The target was a bAvd-like domain-containing protein from Pseudomonadota.

Target sequence: MRLMTKLEELDAYTHTVLHQFPRIERHLLSAEMRGAMNKVMRQVVVAWKRKQKSAALFDLDVEVEVFRGLIRKAHRLGYINTERLEVWMRHTNEIGRMVGAWIKNEGGKAMQ

Starting antibody Fv, numbered sequentially along each chain: VH: QITLKESGPTLVKPTQTLTLTCTVSGFSVKDYIVHWIRQPPGKALEWLGVISTEGIPSYNAAFMSRLTITKDNSKNQVVLTMNNMDPVDTATYYCARASGSRSGLDYWGQGTLVTVSS VL: DIQMTQSPSSLSASVGDRVTITCKASQDVNNYLAWYQQKPGKAPKLLIYDRSNRYTGVPDRFSGSGYGTDFTFTISSLQPEDIATYFCQQSLFSRNTFGQGTKLEIK

All structures and outcomes described here were computed, and none was measured in an experiment.

The first candidate, VL p.Phe93Ala, was predicted to bind worse than the starting Fv, which remained the parent sequence. VL Phe93, in CDR-L3, had rested against target Tyr79, and with alanine the complex could not be modelled reliably. A methyl group probably offered too little surface to replace the contact between aromatic rings.

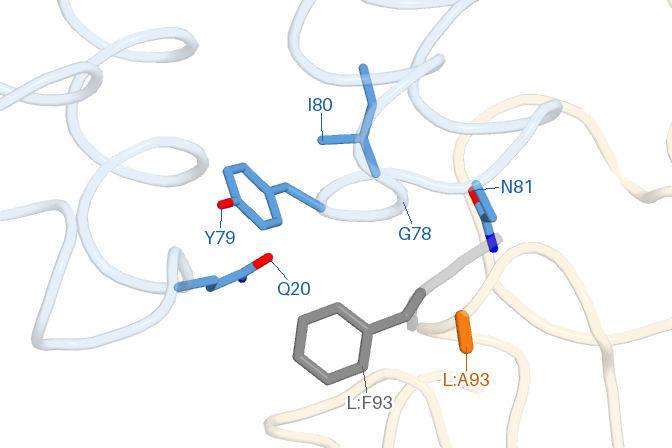
VL p.Phe93Ala is shown with target Gln20 and Gly78 to Asn81, with the old side chain in gray, the new one in orange and target residues in blue. In every panel, a dashed line is a polar contact in that particular model; a bond that most other predictions lack is treated as absent in the text.

VH p.Thr53His, in CDR-H2, was predicted to weaken binding. The threonine had packed against target Glu86 and hydrogen-bonded to it through both backbone and side chain. No dependable pose emerged with histidine, whose larger ring may not have placed a donor where the hydroxyl had been.

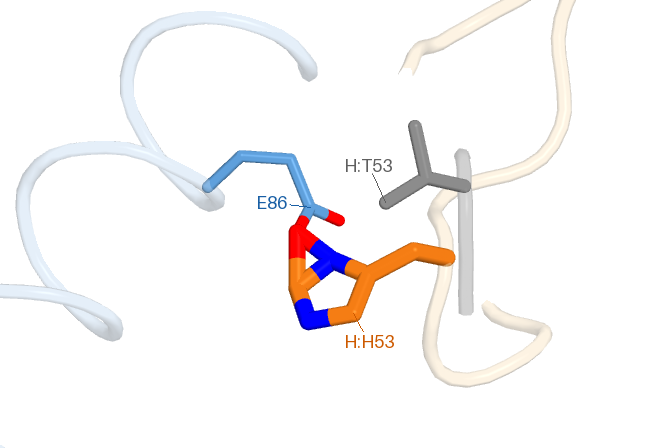
VH p.Thr53His is shown beside target Glu86.

With VH p.Thr53Gln, the Fv was again predicted to bind worse than the parent sequence, and its placement on the target was uncertain. Glutamine, like histidine, can donate hydrogen bonds, so the two results suggested that engaging target Glu86 also required a short side chain.

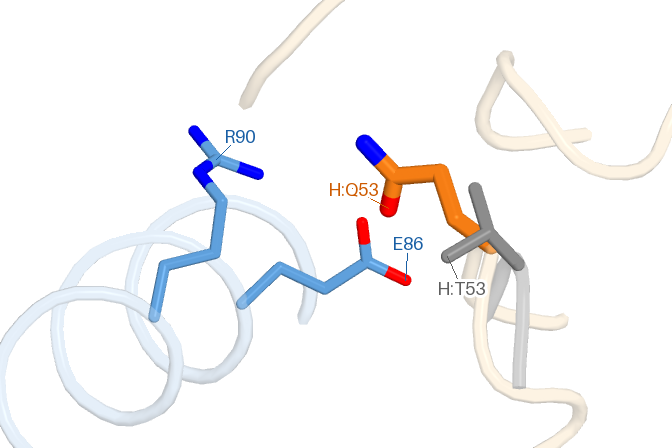
VH p.Thr53Gln is laid onto the parent pose near target Glu86 and Arg90.

The paired swaps VH p.Ser52Arg/VL p.Phe93Tyr were predicted to weaken binding. VH Ser52, in CDR-H2, had only grazed target Thr82 and Glu86, while VL Phe93 had lain against target Tyr79. Arginine added bulk and positive charge, and tyrosine added a hydroxyl. The candidate gave no trustworthy complex, and the loss could not be assigned to either swap.

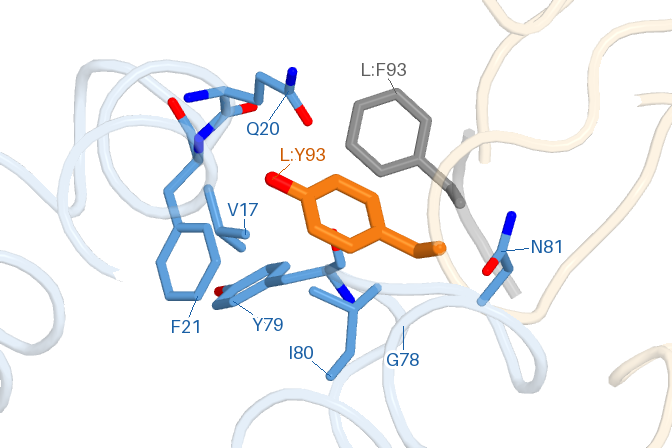
VL p.Phe93Tyr is laid onto the parent pose among target Val17, Gln20, Phe21 and Gly78 to Asn81.

A candidate carrying only VH p.Ser52Ala was predicted to bind worse. It could not be positioned with confidence, and the serine's faint contacts with target Thr82 and Glu86 did not explain the result. The hydroxyl may have suited the nearby carboxylate better than those contacts implied.

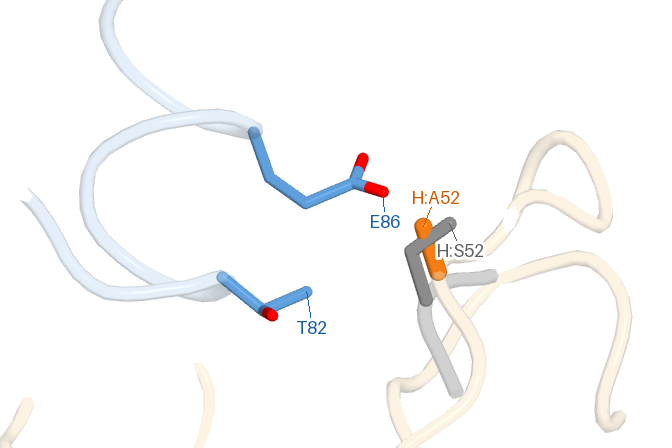
VH p.Ser52Ala is shown with target Thr82 and Glu86.

In CDR-L3, VL p.Ser94Tyr was predicted to weaken binding. The serine had lightly touched target His75, Gly78, Ile80 and Asn81, whereas the tyrosine variant had no well-defined pose. There was plausibly too little room for a ring so close to the target loop running from Gly78 to Asn81.

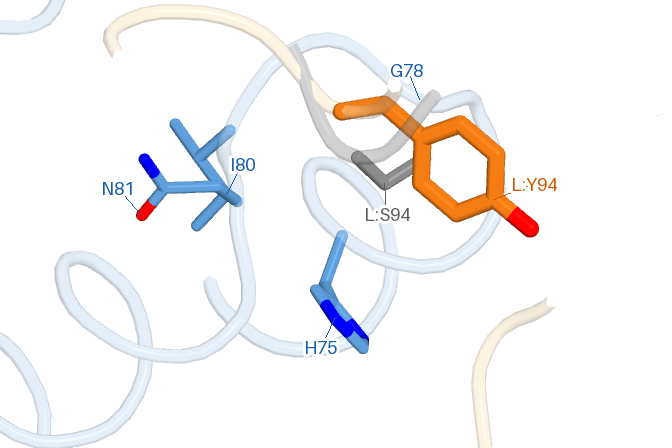
VL p.Ser94Tyr is shown with target His75, Gly78, Ile80 and Asn81.

VH p.Ser101Glu, in CDR-H3, was predicted to strengthen binding. The serine had made no consistent contact with the target. Glutamate formed a salt bridge with target Arg84, hydrogen-bonded to target Tyr13 and packed against target Glu83 and Arg84, so its reach and negative charge probably both contributed.

Elsewhere, VL Phe93 gained contact with target Pro22, VL Tyr32 stopped packing against target Arg84, and VH Arg102 came near that same arginine. The new carboxylate may have eased the repulsion between these positive charges. This candidate became the parent sequence.

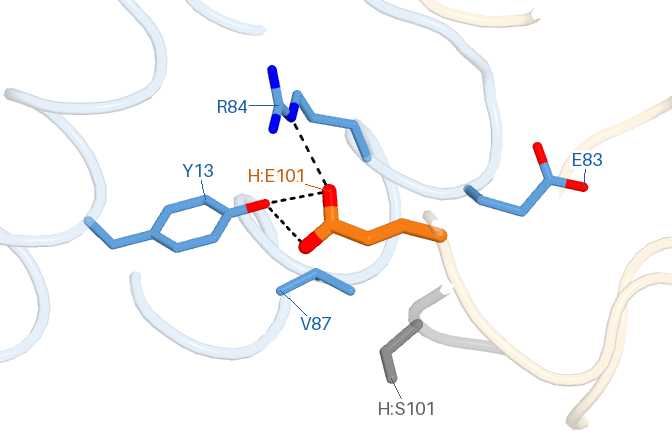
VH p.Ser101Glu is shown with target Tyr13, Glu83, Arg84 and Val87, with the previous binder laid onto the new pose.

On that background, the VL p.Ser94Ala candidate was predicted to bind better. In the parent sequence, VL Ser94 had packed against target Gly78 and formed main-chain hydrogen bonds with target Gly78 and Ile80. Alanine kept the Gly78 interactions but not the Ile80 bond, and VL Phe93 lost its contact with target Pro22. These contacts did not account for the gain, although a small side chain with no hydroxyl to desolvate may have sat more easily against the loop. The swap was carried forward.

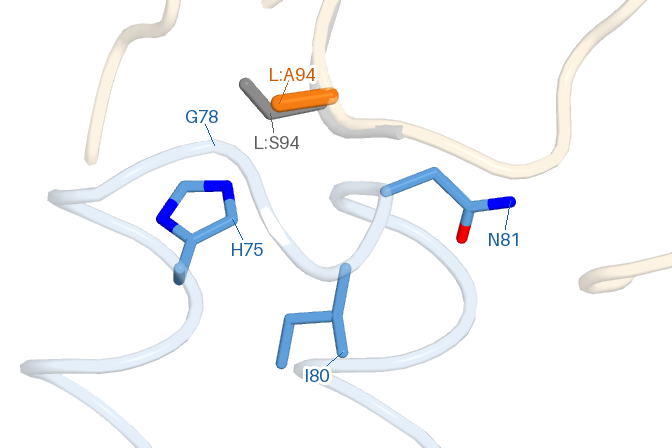
VL p.Ser94Ala is shown with target His75, Gly78, Ile80 and Asn81.

VH p.Glu101Val was predicted to weaken binding sharply. The glutamate had supplied the salt bridge to target Arg84 and the hydrogen bond to target Tyr13, while packing against both and against target Glu83. Short, nonpolar valine could form neither polar interaction with its side chain, and no reliable complex was obtained. This supported a central role for the carboxylate.

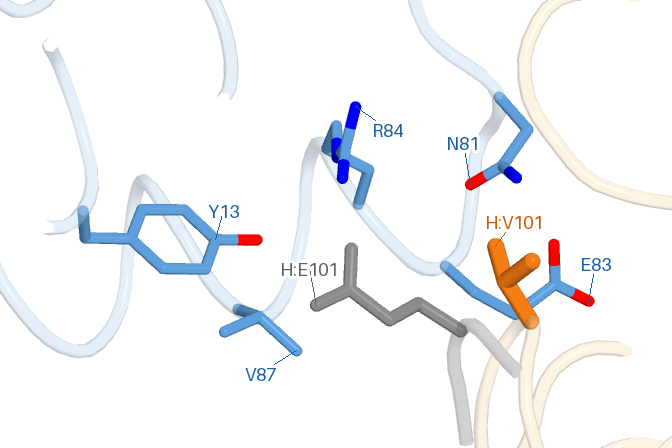
VH p.Glu101Val is laid onto the parent pose among target Tyr13, Asn81, Glu83, Arg84 and Val87.

Predicted binding was essentially unchanged by VH p.Ser52Thr, and the parent sequence was retained. Like serine, threonine brushed target Thr82 and Glu86, and it also just reached target Leu85. VL Ala94 regained the main-chain bond to target Ile80. Taken with the earlier alanine result, this pointed to a preference for a small hydroxyl-bearing residue at VH position 52.

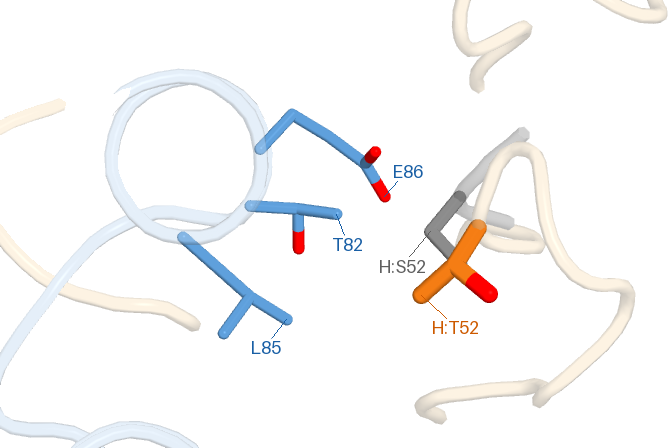
VH p.Ser52Thr is shown with target Thr82, Leu85 and Glu86.

The CDR-L3 candidate VL p.Leu92Ser was predicted to bind about as well as the parent sequence and was not adopted. Leucine had packed against target Gln20, whereas serine made only glancing contact with target Tyr79, Ile80 and Asn81. Meanwhile, VL Asn30 took up packing against target Gln20, VH Glu54 formed a salt bridge with target Arg72, and VL Ala94 bonded to the backbone of target Ile80. Either these adjustments compensated or the leucine side chain had contributed little.

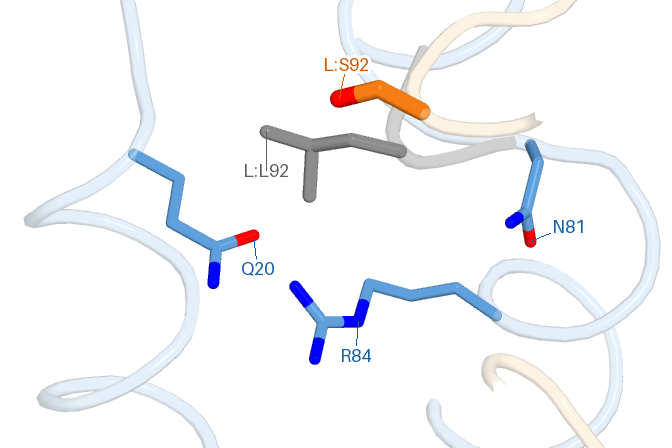
VL p.Leu92Ser is shown with target Gln20, Asn81 and Arg84.

With VH p.Pro57Thr/p.Ser58Phe in CDR-H2, the Fv was predicted to bind far better. VH position 57 stayed in marginal contact with target His75. At VH position 58, serine had scarcely reached target His75 and Thr82, but phenylalanine lay against target His75, Arg76 and Gly78. Packing also appeared between VH Ser52 and target Glu86, VH Ile56 and target Leu85, and VL Asn30 and target Gln20.

The broad ring may have covered the end of the target helix, and removing proline may have let CDR-H2 settle closer. Neither swap was tested alone, so the gain belonged to the pair, and both entered the parent sequence.

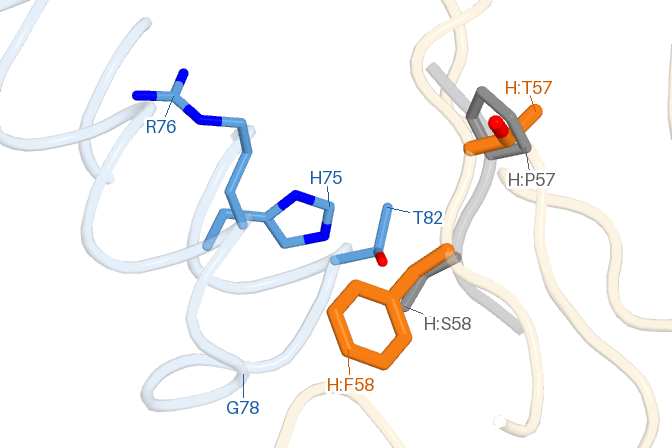
VH p.Pro57Thr/p.Ser58Phe is shown with target His75, Arg76, Gly78 and Thr82.

VH p.Ala98Asp, in CDR-H3, was predicted to weaken binding greatly. Alanine had packed against target Glu83, and aspartate placed a negative charge beside that carboxylate. VH His35 lost its hydrogen bond to target Glu83, while VH Glu101 lost its bond to target Tyr13 and its backbone bond to target Asn81. Charge repulsion, perhaps with added bulk, appeared to disturb the surrounding polar network.

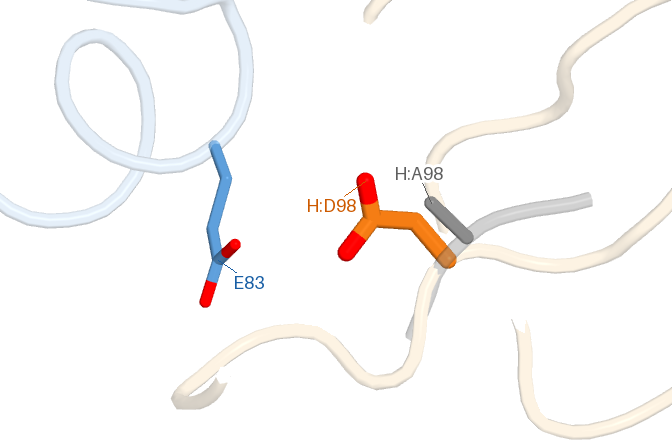
VH p.Ala98Asp is shown beside target Glu83.

Farther along CDR-H3, VH p.Ser103Asp was predicted to leave binding about the same and was not kept. Neither residue made a lasting target contact, although a hydrogen bond between VH Ser52 and target Glu86 disappeared. Aspartate was presumably tolerated here because it lay away from the target surface.

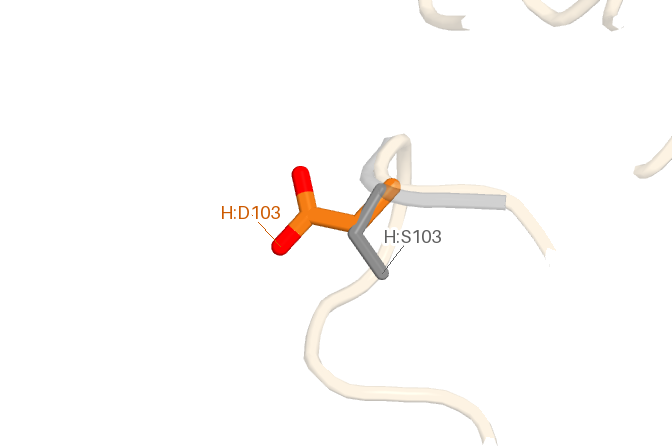
VH p.Ser103Asp is shown with no target residue close enough to be drawn.

The VH p.Ser52Tyr candidate was predicted to bind far worse. In this parent sequence, the serine both packed against target Glu86 and hydrogen-bonded to it, whereas tyrosine yielded no credible pose. Its hydroxyl sits at the end of a bulky ring, which probably could not fit where serine and threonine had.

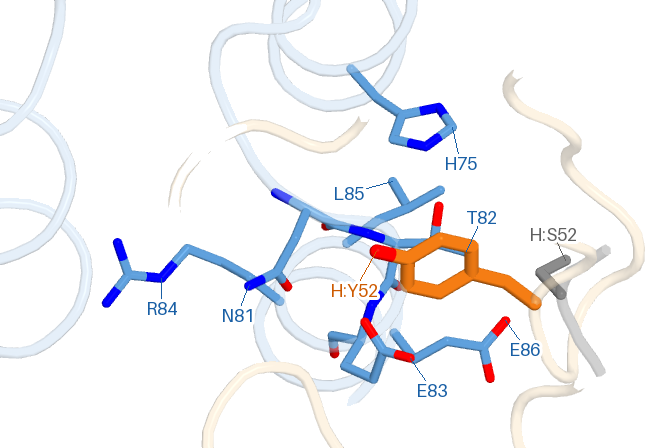
VH p.Ser52Tyr is laid onto the parent pose near target His75 and Asn81 to Glu86.

VH p.Thr53Ser made little difference to predicted binding, so the parent sequence stood. Serine gave up the packing against target Glu86 but preserved the backbone and side-chain hydrogen bonds. Together with the histidine and glutamine results, this implied that a hydroxyl close to the backbone mattered more than the threonine methyl group.

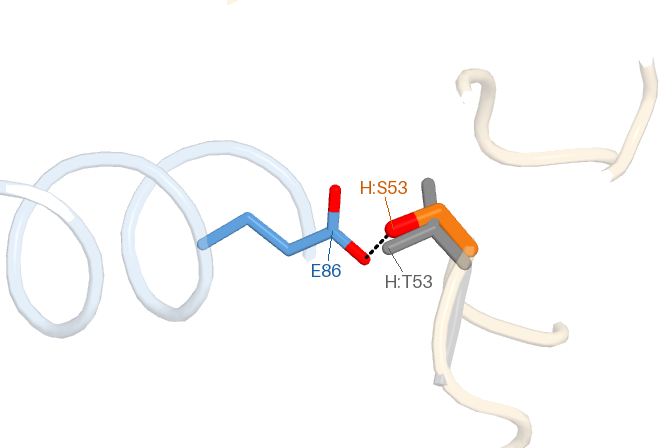
VH p.Thr53Ser is shown beside target Glu86.

VL p.Ala94Thr was predicted to weaken binding severely. Alanine had packed against target Gly78 and formed main-chain bonds with target Gly78 and Ile80, whereas threonine only hydrogen-bonded to the Ile80 backbone. VL Tyr32 regained packing against target Arg84, but VH Glu101 lost its backbone bond to target Asn81 and its packing against target Glu83 and Arg84. The branched side chain may have pushed the paired backbones apart and shifted the neighbouring interface.

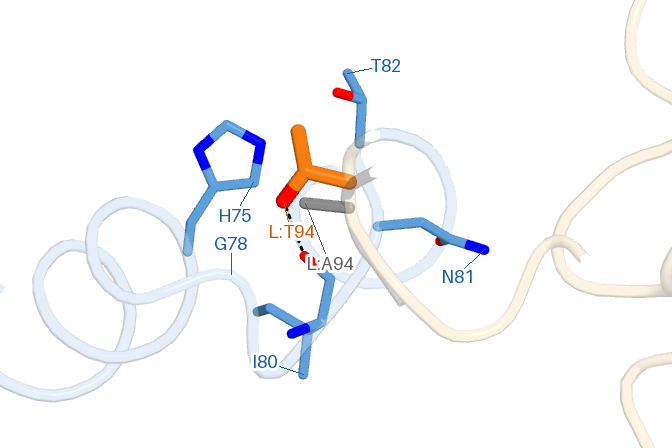
VL p.Ala94Thr is shown with target His75, Gly78, Ile80, Asn81 and Thr82.

The candidate with VL p.Phe93Leu was predicted to bind far worse than the parent sequence. Leucine still rested against target Tyr79, as phenylalanine had, so the contacts did not explain the loss. Since alanine had also been unfavorable, the position may have required a flat aromatic face as well as hydrophobicity.

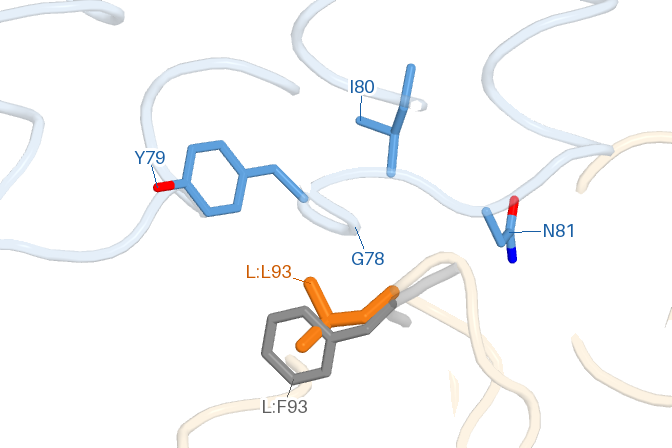
VL p.Phe93Leu is shown with target Gly78, Tyr79, Ile80 and Asn81.

The best design overall carried VH p.Pro57Thr/p.Ser58Phe/p.Ser101Glu and VL p.Ser94Ala, and was predicted to bind far better than the starting Fv. Its interface was modelled with confidence.

Final sequence: VH: QITLKESGPTLVKPTQTLTLTCTVSGFSVKDYIVHWIRQPPGKALEWLGVISTEGITFYNAAFMSRLTITKDNSKNQVVLTMNNMDPVDTATYYCARASGERSGLDYWGQGTLVTVSS VL: DIQMTQSPSSLSASVGDRVTITCKASQDVNNYLAWYQQKPGKAPKLLIYDRSNRYTGVPDRFSGSGYGTDFTFTISSLQPEDIATYFCQQSLFARNTFGQGTKLEIK

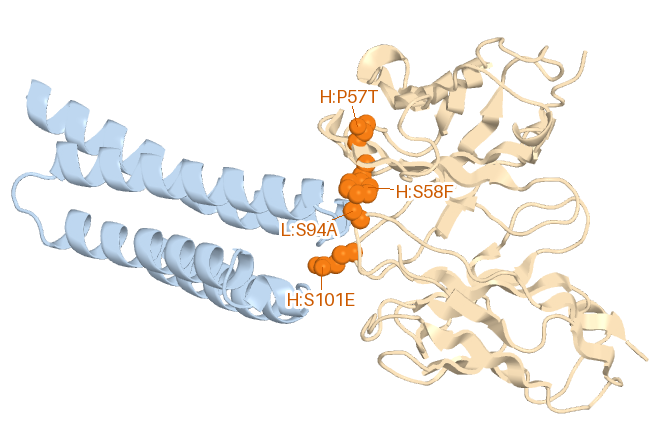
The whole final complex is shown with the target in pale blue, the binder in pale orange and the side chains that differ from the start as orange spheres.

Overall, the predictions favored a binder that matched the individual charges on the target helix from Thr82 to Val87. They called for glutamate at VH 101 to engage target Arg84 and nearby Tyr13, small uncharged alanine at VH 98 beside target Glu83, and serine or threonine at VH 52 and 53 facing target Glu86. VH Ile33, His35 and Val50 and VL Tyr32 also contacted this helix but were not varied.

Along the adjoining target loop, the predictions favored phenylalanine at VL 93 against target Tyr79 and alanine at VL 94, where the backbones paired. Phenylalanine at VH 58, introduced with threonine at VH 57, extended the packing to target His75 and Arg76. VL 92 and VH 103 each tolerated the swap tried. The predictions argued against negative charge at VH 98, loss of the carboxylate at VH 101, large side chains at VH 52 or 53, removal of the VH 52 hydroxyl, aliphatic replacements at VL 93, and branched or bulky residues at VL 94.